Client: I have a nanobody against an AP2 domain-containing protein from Micromonospora.

The target sequence is: MIVEQHWWNGDRTVRGRRDVYIRTDGQRWEVQAQIGGESGRSRVQECPSRAAATILADAWRGNHPAWRELPH

The starting nanobody is: QVQLVESGGGLVQAGGSLRLSCAASGFTDHPFFTWWYRQAPGKEREWVAAIINQKGKTWYADSVKGRFTISRDNAKNTVYLQMNSLKPEDTAVYYCNVIDITFSLSPEHYWGQGTQVTVSA

Predicted complex (target, then binder):
Amino acid sequence: MIVEQHWWNGDRTVRGRRDVYIRTDGQRWEVQAQIGGESGRSRVQECPSRAAATILADAWRGNHPAWRELPH
Amino acid sequence: QVQLVESGGGLVQAGGSLRLSCAASGFTDHPFFTWWYRQAPGKEREWVAAIINQKGKTWYADSVKGRFTISRDNAKNTVYLQMNSLKPEDTAVYYCNVIDITFSLSPEHYWGQGTQVTVSA
């Protein structure tokens, strides 16, 4: 699986950091919610398509203005 | 505790219509996403349609665009799938799935038992 998109909530503290990833291998799609940076904990939700993954990633980020897309 | 009940399936002739319902209970607030999936015998589960409940934004798989409509009744906390111009290829068990909007580690997706749709030629 490779990272297709990556967002960060702008929180520089370890305990406050949240990341959202969209991952794919070309056939499967996943959205990952990450808490506490790379060494933290995560939830992975499998999605049937890129469109569905995009919807879920938007929902988990909500309307919070601090989210920003990061290079991958 | 979240509970989902799908209903509205049945036997219908090709070209006919059915309306599926997904009634959700146990939420303290509105569920954010409702997805409809289907699975035909011997096939993988296929995503069909989705709605963001608070915004009413909708998405459809290419195989059902123009024939199926997903909608929500906020007062009843129920999501509907209106299926028109049904084809034998639409024969499947239809499931709704609800995903919590909370950014959490808990798996907040729930599945019902499904409702059978059979479309005869």

How does it sit?

Consultant: The structures and outcomes here are model predictions, plausible but never measured. Numbering runs sequentially along each chain, without an antibody scheme. The binder's F33, W35 and W59 cover a target helix at A52, I55, L56 and A59, while framework Y37 and W47 meet target P48. In CDR3, F103 nestles among target R18, V20, A33, I35, W60 and W67. Binder L105 lies against target I35 and R41 to R43, and binder H109 hydrogen-bonds to target Q45.

Client: Does F103W/L105R make the nanobody a weaker binder?

Consultant: No, it is predicted to be stronger, and both mutations are kept. Binder W103 occupies the same largely hydrophobic pocket as phenylalanine, while R105 gives up leucine's packing and only grazes target R41. The larger ring may fill the pocket better, though the two effects can't be separated.

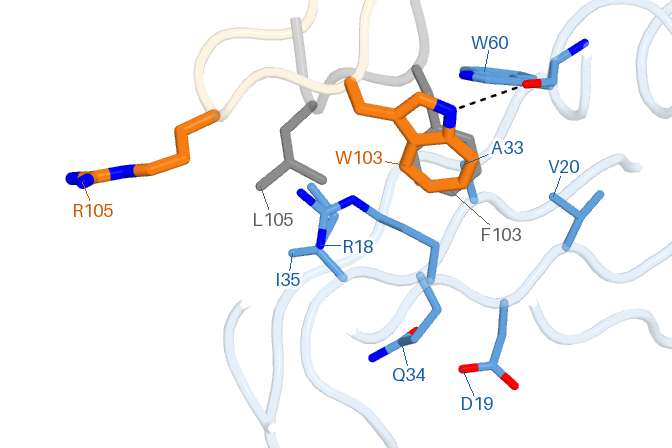
F103W/L105R near target V20, A33, I35 and W60, with old side chains gray, new ones orange and target residues blue. In every panel, a dashed line is a polar contact in that particular model; some don't hold up in repeat predictions, and the text doesn't count them.

Client: Tell me whether F33L/K55L/H109N raises binding.

Consultant: It does in the model, making this the best design so far. Binder L33 keeps phenylalanine's contacts with target I55, L56 and A59, binder L55 has no steady partner, and N109 loses histidine's hydrogen bond to target Q45. Binder I99 also leaves Q45, but W35 gains target I55 and W59 gains target D58. Perhaps the smaller leucine lets the helix settle closer.

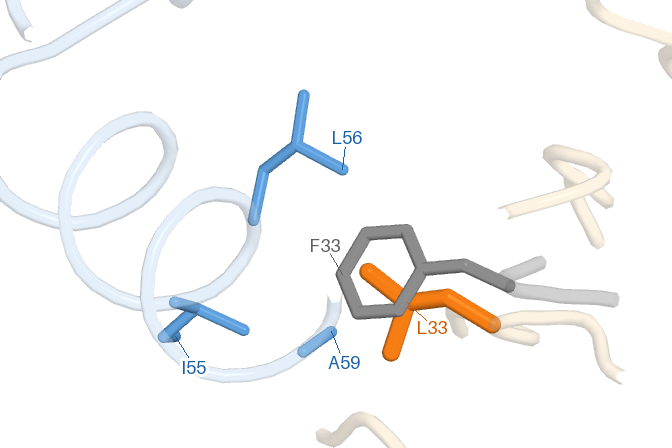
F33L beside target I55, L56 and A59.

Client: Is R105S/N109K deleterious to binding?

Consultant: Yes, by prediction, so it is dropped. Neither residue at binder position 105 holds the target steadily. K109 rests against target Q45 more than asparagine does, but binder L33 loses target A59, which may outweigh that gain.

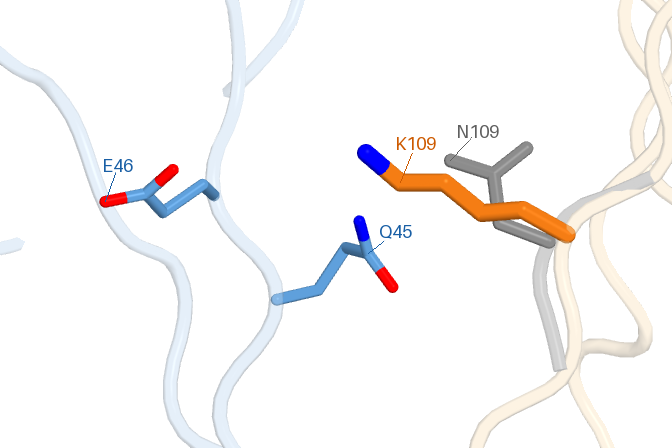
N109K beside target Q45 and E46.

Client: Does D29L/H30D/I101M weaken binding?

Consultant: Yes, weaker binding is expected. Binder positions 29 and 30 have no steady contact before or after. M101 still covers target A59 and W60 but loses the backbone hydrogen bond to W60, and binder W59 leaves target D58. Branched isoleucine may brace the loop better than flexible methionine.

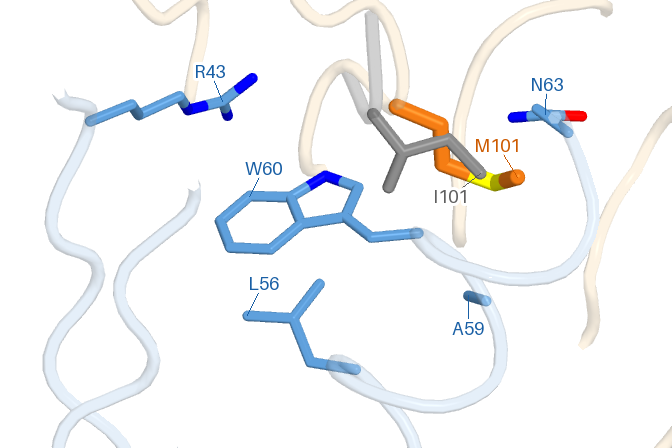
I101M near target L56, A59 and W60.

Client: Does P31D/I52Y/I99L raise binding?

Consultant: It does, with a large predicted gain, and all three carry forward. Where binder I99 only brushes target L56, leucine lies against both L56 and Q45, plausibly because branching farther from the backbone suits that gap. Binder Y52 keeps isoleucine's contact with target A59, and position 31 stays free. Binder L55 also reaches target N63, and N109 hydrogen-bonds to target Q45. No one mutation can take the credit.

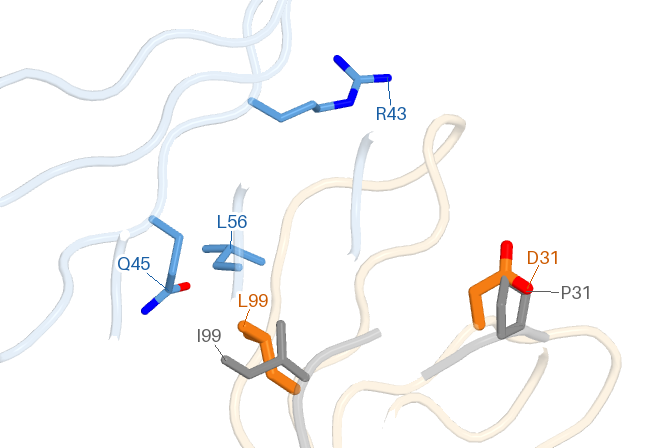
I99L and P31D, with target R43, Q45 and L56.

Client: Is L33F/S104P/R105S harmful?

Consultant: Yes, it is predicted to be much worse, with no reliable placement on the target. In the best design so far, binder L33 fits against the helix, S104 makes a backbone hydrogen bond to target R43, and R105 skims that residue. Proline lacks a backbone NH and restricts the loop, so it could disturb that bond, but this is inference.

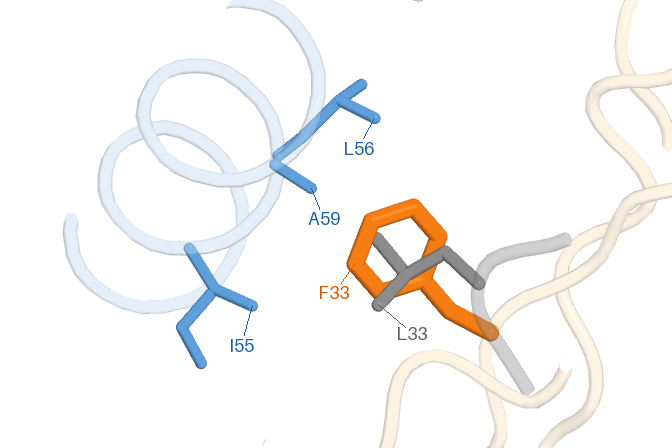
L33F with target I55, L56 and A59.

Client: Does F32S/T34V/S106P make it a weaker binder?

Consultant: No, the model favors it, and it becomes the best design so far. Binder positions 32 and 34 make no steady contact either way, and P106 grazes target R43 just as serine does. Binder W47 gains target A51, while W103 loses a backbone hydrogen bond to target R43. These contacts explain little, though proline may steady CDR3.

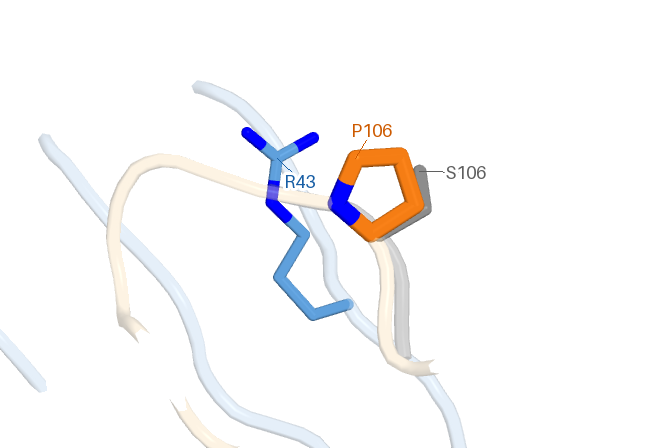
S106P beside target R43.

Client: Say whether L33I/L99I/I101Y improves binding.

Consultant: It doesn't; predicted binding falls sharply, and no trustworthy pose emerges. The binder's L33, L99 and I101 together cover target I55, L56, A59 and W60. Changing two side chains' branching while adding a bulky ring probably spoils that fit, even though the surface stays largely hydrophobic.

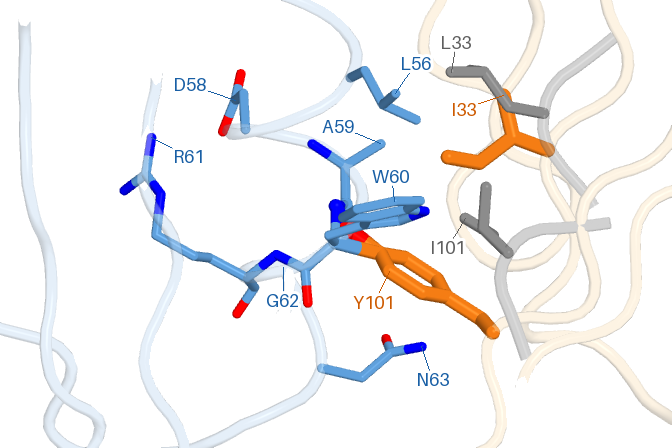
I101Y and L33I near target L56, A59 and W60.

Client: Is L33F/W35Y/L99I deleterious?

Consultant: Yes, severely so in the model. Binder F33 loses target A59, Y35 loses target I55 and scarcely reaches A52, and I99 loses target L56. The backbone hydrogen bonds from binder I101 and S104 go too, although D100 gains one to target R43. Each mutation loosens a helix contact, which likely explains the drop.

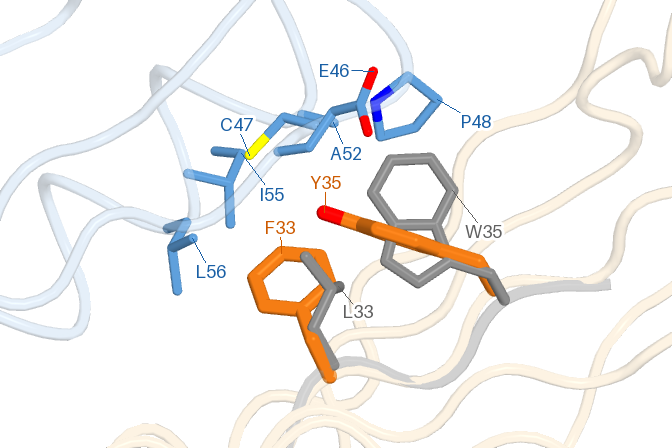
L33F and W35Y near target A52, I55 and L56, with the earlier binder overlaid on the new pose.

Client: Does H30E/T102S/S104D weaken binding?

Consultant: Yes, it is computed to be weaker. Binder positions 30 and 102 remain without steady partners. An aspartate might be expected to pair with target R43, yet binder D104 hardly meets it and loses serine's backbone hydrogen bond. Loop geometry seems to matter more here than opposite charge.

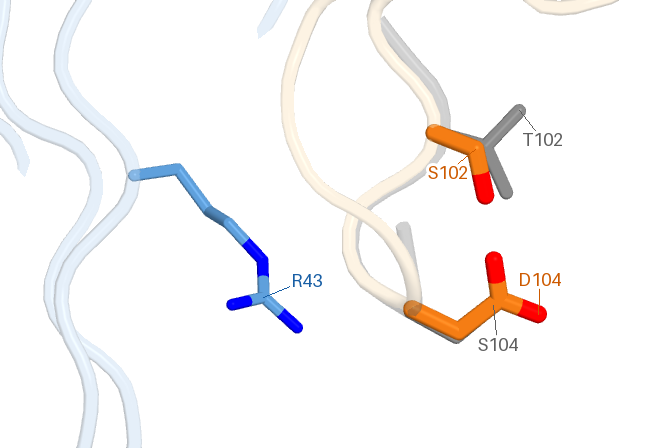
S104D and T102S beside target R43.

Client: Does L55G/K57G/W103F raise binding?

Consultant: It doesn't; the prediction is far worse, with no dependable pose. The glycines remove the side chains that let binder L55 touch target G62 and N63 and binder K57 form a salt bridge with target D58. Phenylalanine also lacks the ring NH with which binder W103 can hydrogen-bond to target W60's backbone. Any of these losses could contribute.

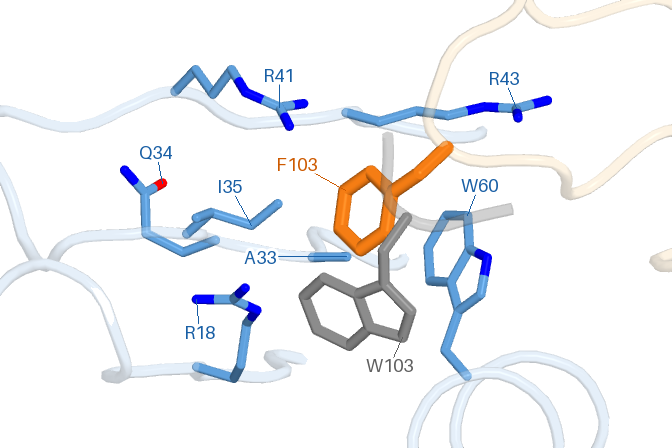
W103F among target R18, A33, I35 and W60.

Client: Is L33I/L99W/N109G detrimental?

Consultant: Yes, the predicted loss is large. Binder W99 keeps leucine's partners and adds target C47 and P48, but I33 loses target I55 and G109 loses the hydrogen bond to target Q45. Despite some gains elsewhere, binder I101 leaves target A59 and S104 loses its bond to target R43. The bulky ring may gain contact at its neighbors' expense.

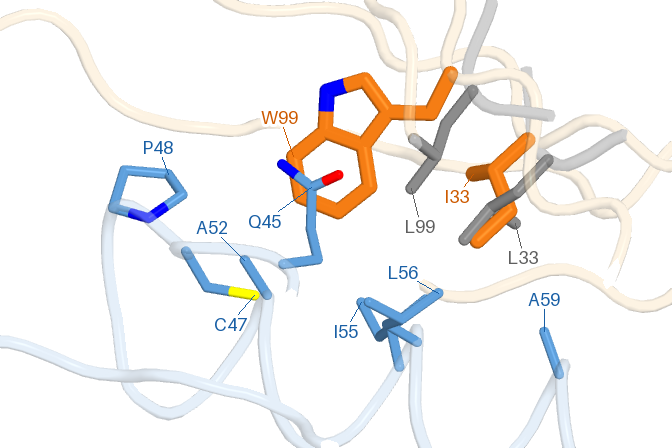
L99W and L33I near target Q45, P48, I55 and L56.

Client: Does H30K/Q54K make it a weaker binder?

Consultant: No, predicted binding is about unchanged, so the best design so far stands. Neither binder position engages the target steadily before or after, leaving the added charges without partners. Binder W103 regains its backbone hydrogen bond to target R43, with no evident benefit.

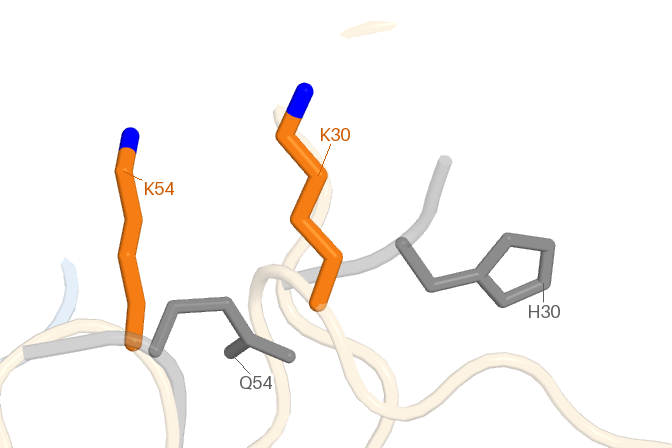
H30K and Q54K, with no target residue near enough to draw.

Client: Say whether H30K/P107L raises binding.

Consultant: It doesn't; the model has it lower. Binder K30 again has no steady partner. L107 keeps proline's contacts with target R43, Q45 and W60 and adds V44, but binder W47 leaves target A51 and S104 loses its bond to target R43. The contacts don't settle what causes the decline.

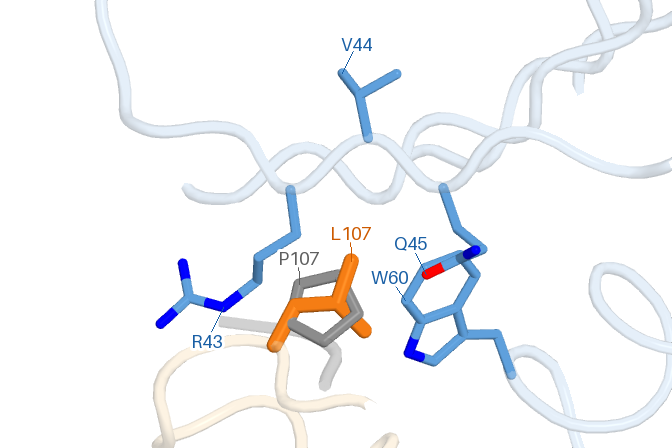
P107L beside target R43, V44, Q45 and W60.

Client: Is I101V/P106M/P107S deleterious?

Consultant: Yes, predicted binding is much poorer. Binder V101 still touches target A59 and W60 but loses the backbone hydrogen bond. M106 reaches beyond proline to target A33, I35 and S42, whereas S107 gives up target Q45 and W60. Binder K57 and W59 both lose target D58. Removing both prolines may relax CDR3, and the new packing apparently can't compensate.

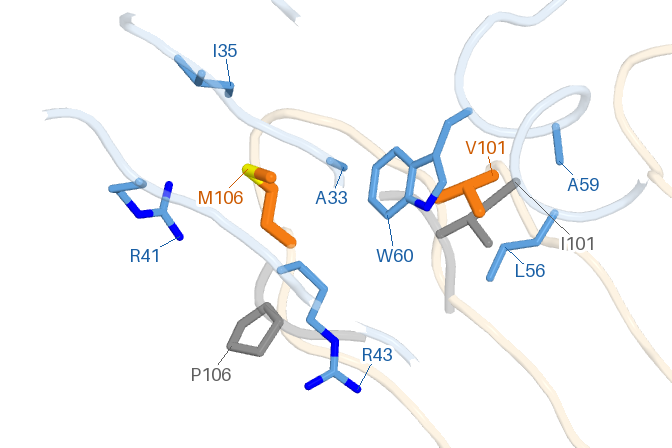
P106M and I101V near target I35, R43, A59 and W60.

Client: Does D29L/Q54K weaken binding?

Consultant: Yes, greatly, according to the prediction. Neither binder position has a steady target contact in either form. Binder N109 loses its hydrogen bond to target Q45, while Y37 gains target P48 and I101 gains target L56. Those shifts don't explain so large a drop.

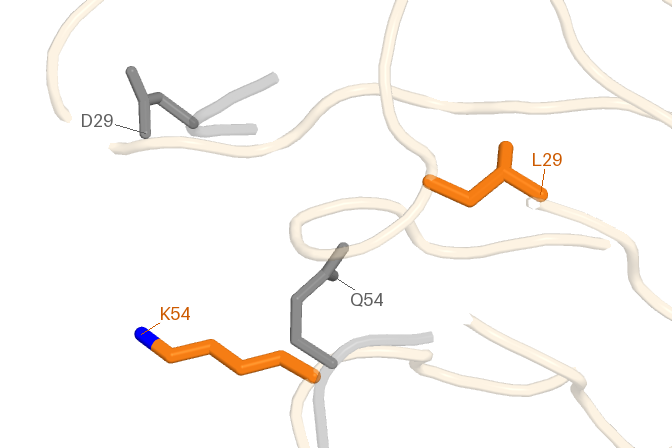
D29L and Q54K, with the earlier binder overlaid on the new pose and no target residue near enough to draw.

Client: Does L55Y/W103H/P107G improve binding?

Consultant: It doesn't; the computed loss is large, and the nanobody shifts. Binder Y55 leaves target G62 and N63, H103 no longer holds the pocket, and G107 only brushes target Q45. Binder L99 loses its contacts too, though D31 finds a salt bridge with target R43. Histidine, smaller and more polar than tryptophan, is probably a poor anchor for that pocket.

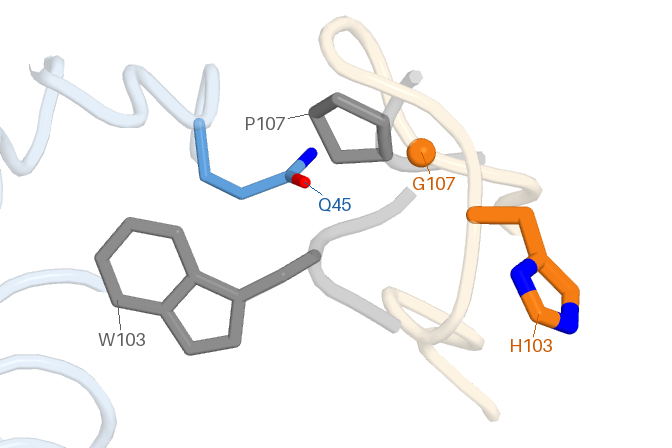
W103H and P107G with target Q45, the earlier binder overlaid on the new pose.

Client: Is D29L/T102S/P107L deleterious?

Consultant: No, it is predicted to be roughly neutral, and is not adopted. Binder L29 stays free, S102 just reaches target R43, and L107 keeps proline's partners. The binder's W47 contact with target A51 and S104 bond to target R43 disappear, as with H30K/P107L, so those losses need not be costly. Nor does either D29L or P107L always lower predicted binding.

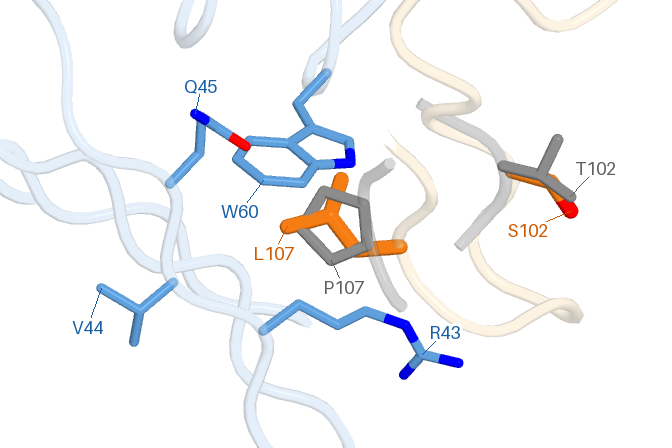
P107L and T102S near target R43, V44, Q45 and W60.

Client: Which design is best overall?

Consultant: The one combining F103W/L105R, F33L/K55L/H109N, P31D/I52Y/I99L and F32S/T34V/S106P. It is predicted to bind far better than the start, with a confidently modelled interface.

Its sequence is: QVQLVESGGGLVQAGGSLRLSCAASGFTDHDSLVWWYRQAPGKEREWVAAIYNQLGKTWYADSVKGRFTISRDNAKNTVYLQMNSLKPEDTAVYYCNVLDITWSRPPENYWGQGTQVTVSA

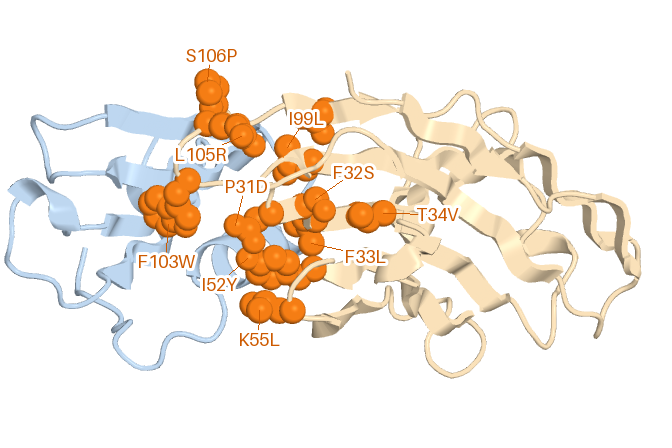
The final complex, with the target pale blue, the binder pale orange and side chains that differ from the start as orange spheres.

Client: What does this target want from a binder?

Consultant: The predictions favor a large aromatic anchor, binder W103, in the pocket formed by target R18, V20, A33, I35, W60 and W67. Along the target helix, they favor closely fitted hydrophobic side chains: leucine at binder positions 33 and 99, isoleucine at 101 and tryptophan at 35, flanked by W47, Y52 and W59.

At the edges, binder L55 covers target G62 and N63, K57 pairs with target D58, and N109 hydrogen-bonds to target Q45. Binder S104 and R105 make backbone hydrogen bonds to target R43, followed by prolines at 106 and 107, though leucine can be tolerated at 107.

Since the mutations come in groups, the cautions are tentative. The predictions disfavor shrinking the anchor, changing the bulk or branching of those helix-facing residues, putting proline or aspartate at binder position 104, and stripping contacting side chains down to glycine. Extra contacts alone are no sign of a better fit.